The target is a non-specific serine/threonine protein kinase from Protostomia, possibly a single domain of it.

Target sequence: MANLANIHAKETVISDDYKITDKVLGLGINGKVLECYHRKTWEKYALKVLRDEPKSRREVDLHLRANGCKNIVKIIDVYYHPFPKVPSILVVMEW

Starting nanobody, numbered sequentially rather than by an antibody scheme: QVQLQESGGGLVQPGGSLRLSCAASGSDELPLYMGWYRQVPGKERELVATIFLGVLTAFADSARGRFTISRGNAKNTVYLQMNNLKPEDTAVYYCWSYSGIGGRTETWGQGTQVTVSS

Modelled complex:
């Protein structure tokens, strides 16, 4: 599990756990949000795709710290994909 | 198994443009990564551009500002638009993908020759 400052992300490949569709749900300021489904339950989730950079790490860290709060979209899973030139943080959230 | 088919290579004069295409088949799911590498004989393949989940892109320094990578309307297709081509861009260009499904499969196309010469 990669340590992204104070973020303990899964290093496994997200496509093993989630089927990611190419349906863009929105254009966030720091990235796009895609539709995905958990492969075992087929529940629908939102997938935020962020380039790994300081502002993305801070955004995810702050969101995780607020994850138990009422009326905050809950983060379900975080993945880190360290591929060359496109290191990415993948955030699976409640629909 | 994902299969990749390149097209669009050829001969072009310096300063010209080419558009390479890569179609992925053999899977119902979107590859995590698609991209382009190039190889000059006697040298190792080098990264040119990648696109992750159709949304995040990255480029080698030699390509930045001159090349763009995009996803086609058929979502399993990726394009490399190469502008302001230079003789040092002459190489065999290989489409590349990484799916991660069923064992983290990396797939390469057969390559398409790009020649930049007057």
């Amino acid at each position: 599990m990669a340590n992204l400052a104070n973020i303990h992300a899964k290093e496994t490949v997200i496509s093993d756990d989630y089927k990611i569709t190419d349906k863009v749900l929105g254009l966030g300021i720091n990235g796009k949000v895609l539709e995905c489904y958990h492969r075992k339950t087929w529940e629908k989730y939102a997938l935020k795709v962020l380039r790994d950079e300081p502002k993305s790490r801070r955004e995810v860290d702050l969101h995780l710290r607020a994850n138990g709060c009422k009326n905050i979209v809950k983060i379900i899973d975080v993945y880190y994909h360290p591929f060359p030139k496109v290191p990415s943080i993948l955030v699976v959230m409640e629909w | 198994q994902v299969q990749l088919q390149e097209s669009g290579g050829g001969l072009v004069q310096p300063g010209g443009s080419l558009r390479l295409s890569c179609a992925a088949s053999g899977s119902d799911e979107l590859p995590l990564y698609m991209g382009w590498y190039r190889q000059v004989p006697g040298k190792e393949r080098e990264l040119v551009a990648t696109i992750f989940l159709g949304v995040l892109t990255a480029f080698a320094d030699s390509a930045r500002g001159r090349f763009t990578i995009s996803r086609g309307n058929a979502k399993n297709t990726v394009y490399l638009q190469m502008n302001n081509l230079k003789p040092e861009d002459t190489a065999v260009y290989y489409c590349w993908s990484y799916s991660g499904i069923g064992g983290r499969t990396e797939t390469w196309g057969q390559g398409t020759q790009v020649t930049v010469s007057s």

All structures and binding outcomes here are computed predictions, not measurements.

Step 1 is A58F+G100Q. In the binder, Ala58 (CDR2) rests against target Lys85, and Gly100 (CDR3) grazes target Val13, Ser15 and Asp16. Binding is predicted to be roughly preserved, so the starting design remains the current lead. Phe58 still meets Lys85, while Gln100 lies against target Pro82. The added bulk seems tolerated but brings no net benefit.

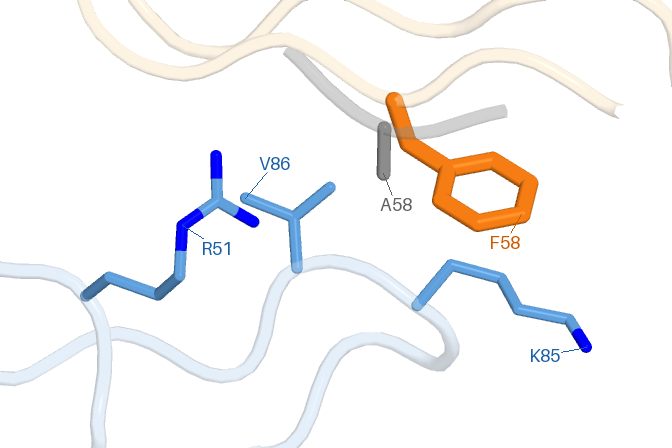
A58F near target Arg51, Lys85 and Val86, with the old side chain gray, the new one orange and target residues blue. These views use one predicted model apiece and draw its polar contacts as dashes; the description keeps to bonds found in a majority of the models.

Step 2 is L30I, in CDR1, where leucine leans on target Asp22. The variant is expected to keep about the affinity of the current lead and is not adopted. Ile30 touches the same aspartate, consistent with an exchange between similarly sized hydrophobic residues.

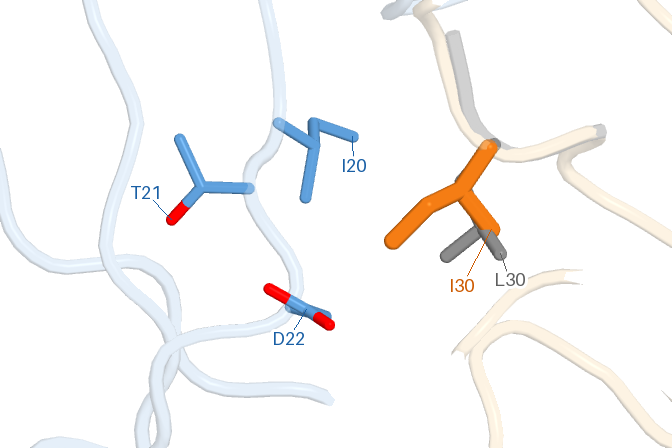
L30I beside target Ile20, Thr21 and Asp22.

Step 3 is T57P+A58G, in CDR2. Thr57 makes a backbone hydrogen bond to target Arg51, and Ala58 contacts target Lys85. The modelled interaction is strengthened, and this variant becomes the current lead. Pro57 keeps the bond, while Gly58 only brushes target Lys85 and Val86. New hydrogen bonds join binder Arg71 to the target's Asp22 backbone, and the binder's Gly100 backbone to target Ser15. Rigid proline beside flexible glycine may seat the loop better, though this step cannot separate their contributions.

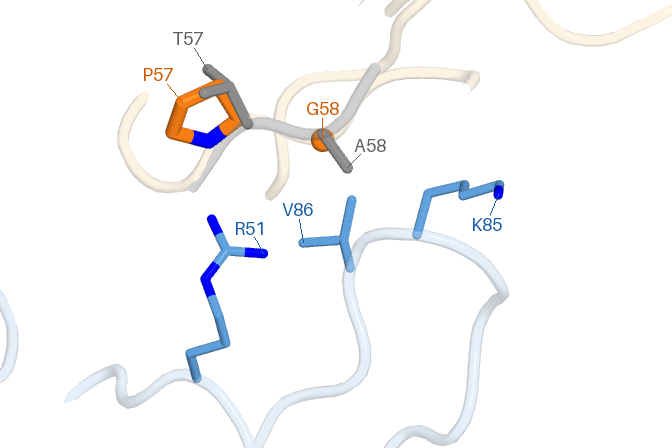
T57P+A58G with target Arg51, Lys85 and Val86.

Step 4 is V55D+F59S, also in CDR2. Val55 packs against target Lys32 and Val49, and Phe59 skims target Lys85. Predicted binding is impaired, and the pair is dropped. Asp55 forms a salt bridge with Lys32 but leaves Val49, and Ser59 has no stable partner. Binder Phe52 and Leu53 also lose contacts, suggesting that the new charge pair does not repay the lost nonpolar packing.

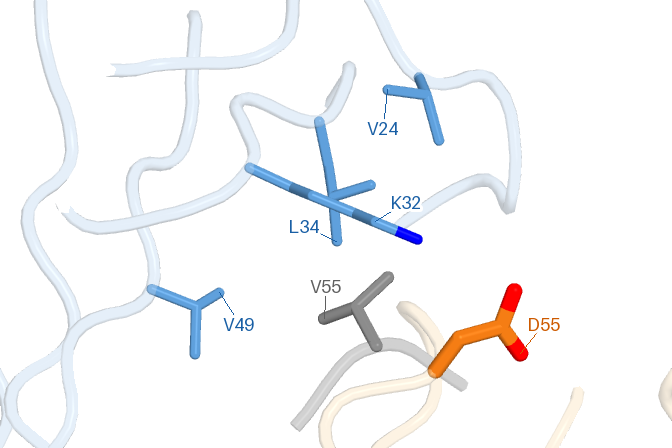
V55D among target Val24, Lys32, Leu34 and Val49.

Step 5 is L56V+G100S. Leu56 (CDR2) spans target Val49, Arg51 and Val86, while Gly100 bonds through its backbone to target Ser15. The variant is expected to lose affinity and is set aside. Ser100 touches target Val13 and hydrogen-bonds to Ser15 and Asp16, but Val56 reaches only Arg51. Shortening the leucine plausibly costs more than the serine adds, although neither is tested alone.

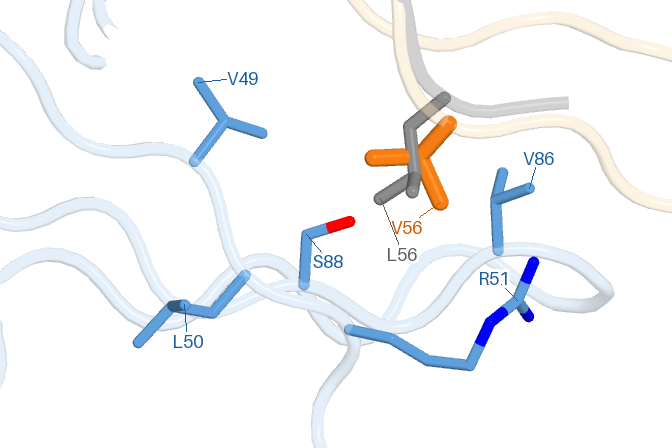
L56V with target Val49, Leu50, Arg51, Val86 and Ser88.

Step 6 is L32P, in CDR1, where leucine sits against target Ser15. The computed interaction is weakened, so Leu32 stays. Proline still touches Ser15, but binder Leu30 leaves target Asp22, and binder Phe52 leaves target Val86 and Ser88. Despite new contacts from binder Tyr33 and Tyr98, the constrained backbone probably shifts the loops unfavorably.

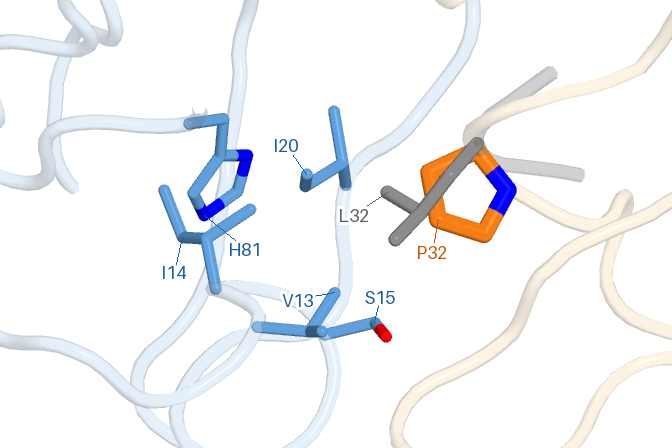
L32P near target Val13, Ile14, Ser15, Ile20 and His81.

Step 7 is L30I+L56Y. Leu30 contacts target Asp22, and Leu56 covers target Val49, Arg51 and Val86. Binding is predicted to be severely impaired, and both mutations are discarded. Ile30 moves to target Ile20, Tyr56 trades the valines for target Leu50, and the hydrogen bonds from binder Pro57 and Arg71 disappear. Since L30I alone was neutral earlier, the likelier cause is a tyrosine too bulky for this site.

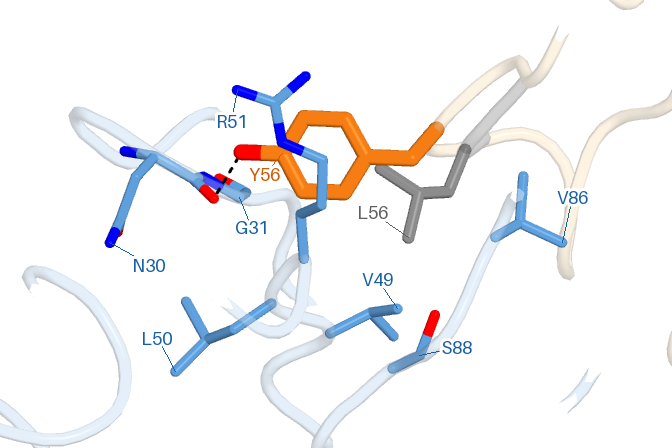
L56Y with target Val49, Leu50, Arg51, Val86 and neighboring residues.

Step 8 is Y98F+G100L, in CDR3. Tyr98 lies against target Phe83, and Gly100 has its backbone bond to target Ser15. The variant is expected to lose affinity, leaving the current lead unchanged. Phe98 finds no lasting contact, and Leu100 touches target Val13 in place of the Ser15 bond. Either loss could explain the decline.

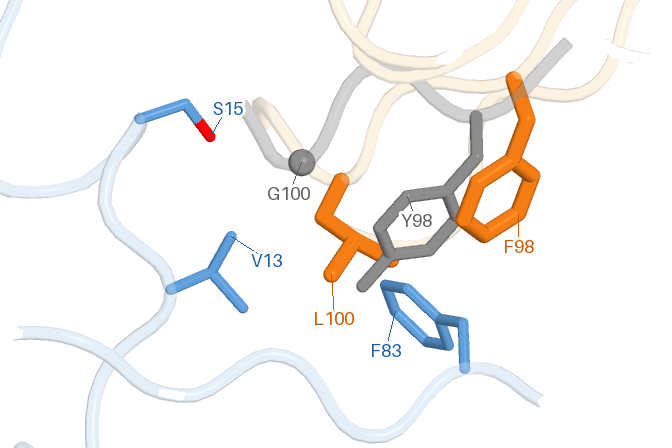
Y98F+G100L with target Val13, Ser15 and Phe83.

Step 9 is L32V+L53R. Leu32 touches target Ser15, and Leu53 (CDR2) nestles against target Ile20 and Leu34. The modelled interaction is about preserved, and the pair is not carried forward. Val32 makes only glancing contacts. Arg53 keeps its packing on Ile20, hydrogen-bonds to that residue's backbone and forms a salt bridge with target Asp22. Binder Tyr33 gains hydrogen bonds too, but lost packing on target Leu34 and Val86 may cancel these gains.

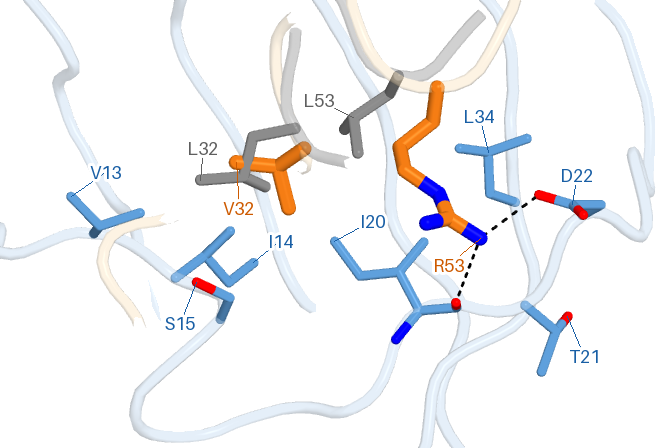
L32V+L53R near target Ser15, Ile20, Asp22 and Leu34.

Step 10 is L30I+G102R. Leu30 rests on target Asp22, and Gly102 (CDR3) lightly touches target Asp16. Predicted binding is improved, making this the current lead. Ile30 extends across target Ile20, Thr21 and Asp22, and binder Thr50 picks up target Phe83. Arg102 has no steady contact, though it might add longer-range attraction to Asp16. L30I was neutral on the starting design, so the credit remains uncertain.

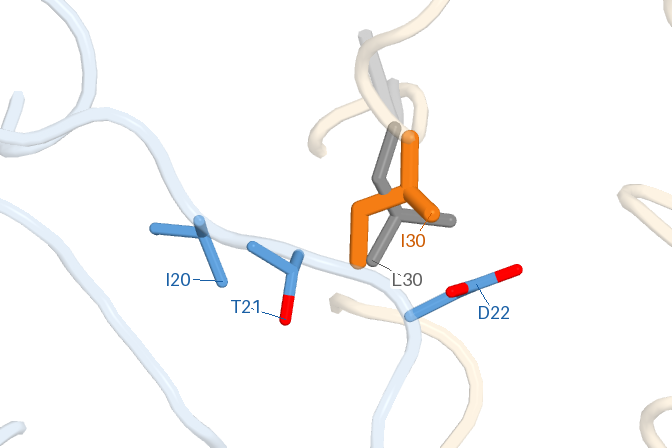
L30I alongside target Ile20, Thr21 and Asp22.

Step 11 is F52Y, in CDR2, where phenylalanine packs among target Val49, His81, Ser88 and Leu90. The variant is expected to lose much affinity and is rejected. Tyr52 trades Val49 for target Val86, binder Thr50 loses target Phe83 and Val86, and binder Leu53 slips off target Leu34. The added hydroxyl probably crowds a tight, largely nonpolar site.

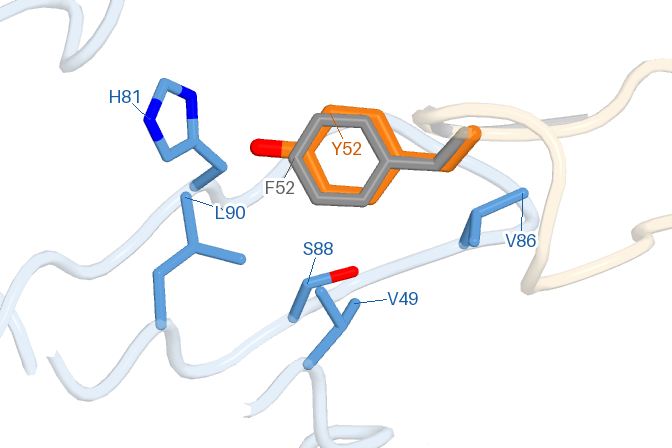
F52Y among target Val49, His81, Val86, Ser88 and Leu90.

Step 12 is L53E, replacing the leucine that contacts target Ile20 and Leu34. The computed interaction is greatly weakened, so Leu53 stays. The complex cannot be modelled with confidence, leaving no contacts to interpret. A carboxylate would plausibly be unwelcome on a hydrophobic patch near target Asp22, whereas arginine in step 9 offered a long aliphatic stem and the complementary charge.

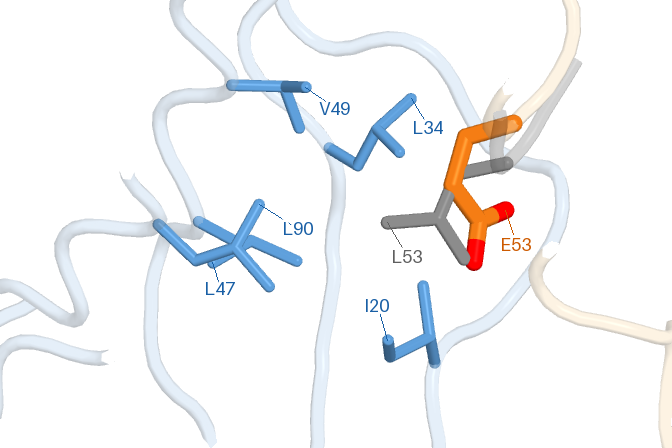
L53E with target Ile20, Leu34, Leu47, Val49 and Leu90.

Step 13 is S99P, in CDR3, where serine just grazes target Ser15. Binding is predicted to be impaired, and the mutation is dropped. Proline touches Ser15 just as lightly. The binder's Arg102 backbone gains a hydrogen bond to target Asp16, but binder Thr50 and Trp96 lose target Val86 and Phe83, respectively. Any effect is probably indirect, through loop shape.

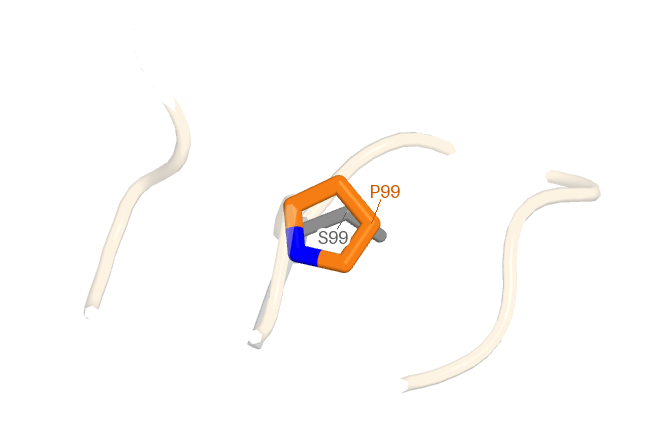
S99P, with no target residue close enough to be drawn.

Step 14 is G58A, restoring the original residue where glycine brushes target Lys85 and Val86. The variant is expected to lose a great deal of affinity, so Gly58 is retained. Ala58 only skims Val86, binder Thr50 loses target Phe83 and Val86, and the salt bridge from binder Asp61 to Lys85 breaks. Position 58 accepted even phenylalanine beside Thr57, so the need for glycine seems specific to the later designs, perhaps because of the backbone shape beside Pro57.

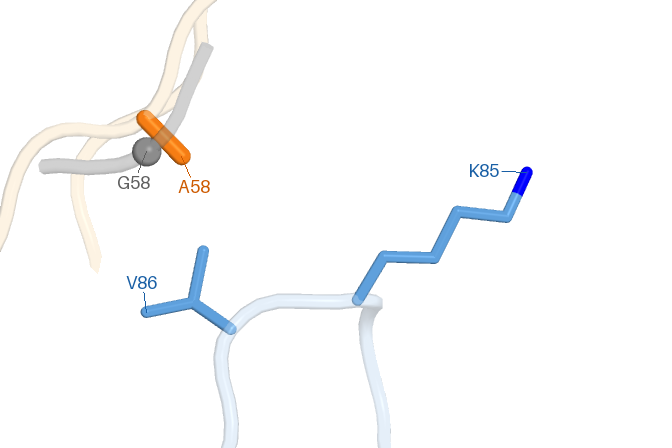
G58A next to target Lys85 and Val86.

Step 15 is L32Q+Y33M, in CDR1. Leu32 lightly touches target Val13, Ile14, Ser15 and His81, and Tyr33 packs against target Phe83. The modelled interaction is sharply weakened, and neither mutation is kept. Both new residues contact Phe83, with Met33 also reaching target Val86, while binder Thr50 loses both. Removing an aromatic ring and adding a polar amide may disrupt this hydrophobic cluster.

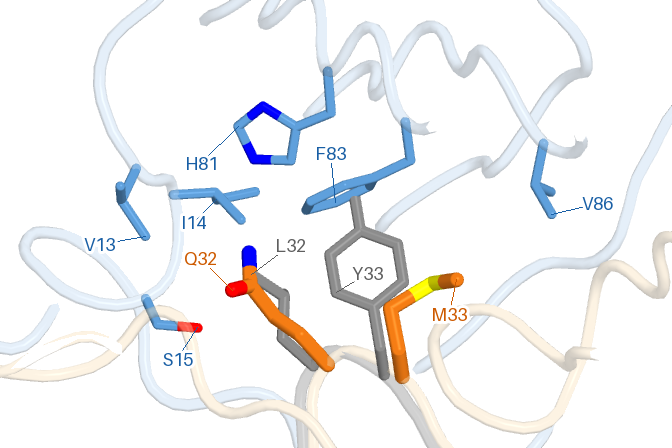
L32Q+Y33M near target Ser15, His81, Phe83 and Val86.

Step 16 is F52L, changing the ring that sits among target Val49, His81, Ser88 and Leu90. Predicted binding is improved, and the variant becomes the current lead. Leu52 packs only against Val49, so added contact does not explain the gain. Taken with F52Y, the result suggests a cramped site that suits a smaller hydrophobic side chain.

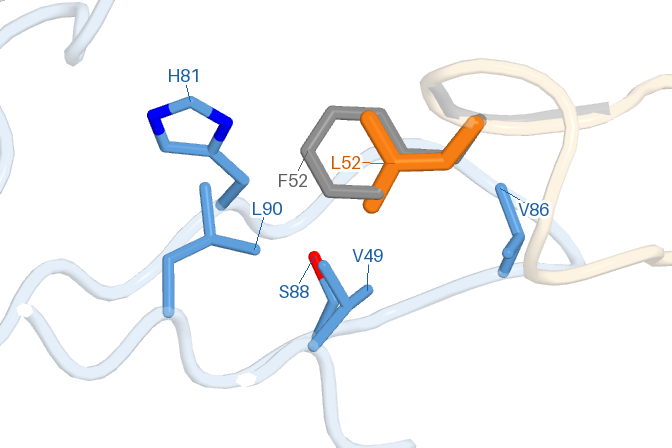
F52L among target Val49, His81, Val86, Ser88 and Leu90.

Step 17 is S99P, now alongside Leu52, with Ser99 still grazing target Ser15. The variant is expected to keep about the affinity of the current lead and is not adopted. Pro99 remains marginal to the interface, and binder Gly100 loses its bond to Ser15. The contacts do not explain the difference from step 13.

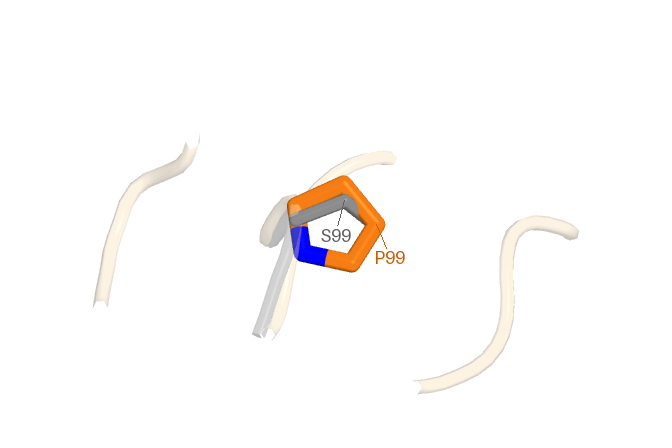
S99P, with no target residue near enough to show.

The best design comes from step 16 and carries L30I+F52L+T57P+A58G+G102R. It has a confidently modelled interface and is predicted to bind far better than the start.

Final sequence: QVQLQESGGGLVQPGGSLRLSCAASGSDEIPLYMGWYRQVPGKERELVATILLGVLPGFADSARGRFTISRGNAKNTVYLQMNNLKPEDTAVYYCWSYSGIRGRTETWGQGTQVTVSS

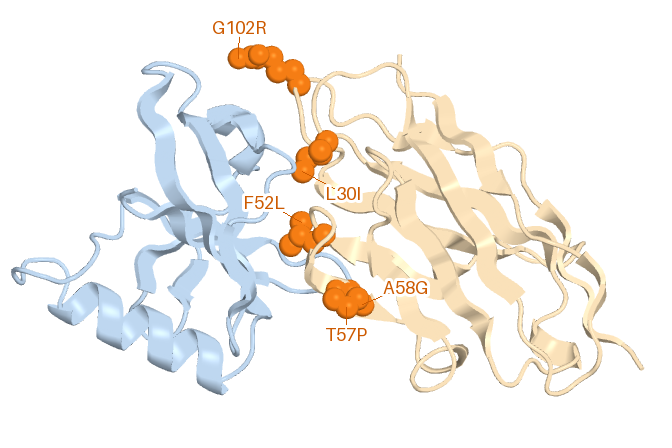
The final complex, with the target pale blue, the binder pale orange and side chains that differ from the start as orange spheres.

For this target, the predictions favor a CDR2 that lays medium-sized aliphatic side chains across the exposed strands: Leu52 on target Val49, Leu53 on target Ile20 and Leu34, Val55 on target Lys32, Leu34 and Val49, and Leu56 between target Val49, Arg51 and Val86. They favor Pro57 with Gly58, keeping the backbone bond to target Arg51. Binder Tyr33, Thr50 and Trp96 gather around target Phe83, and Leu32 meets target His81.

Polar contacts line the edges. Binder Glu29, Asp61 and Arg104 pair with target Arg39, Lys85 and Asp16, respectively, while binder Arg71 bonds to the target's Asp22 backbone and Gly100 to target Ser15. These are present in the final model but are not tested individually.

The predictions disfavor tyrosine at binder position 52, glutamate at 53, proline at 32 and alanine at 58 beside Pro57. Less certainly, because the mutations came in pairs, they disfavor aspartate at 55, valine or tyrosine at 56, and replacing Tyr33 or Tyr98. Overall, they reward a good nonpolar fit more consistently than added bulk or extra hydrogen bonds.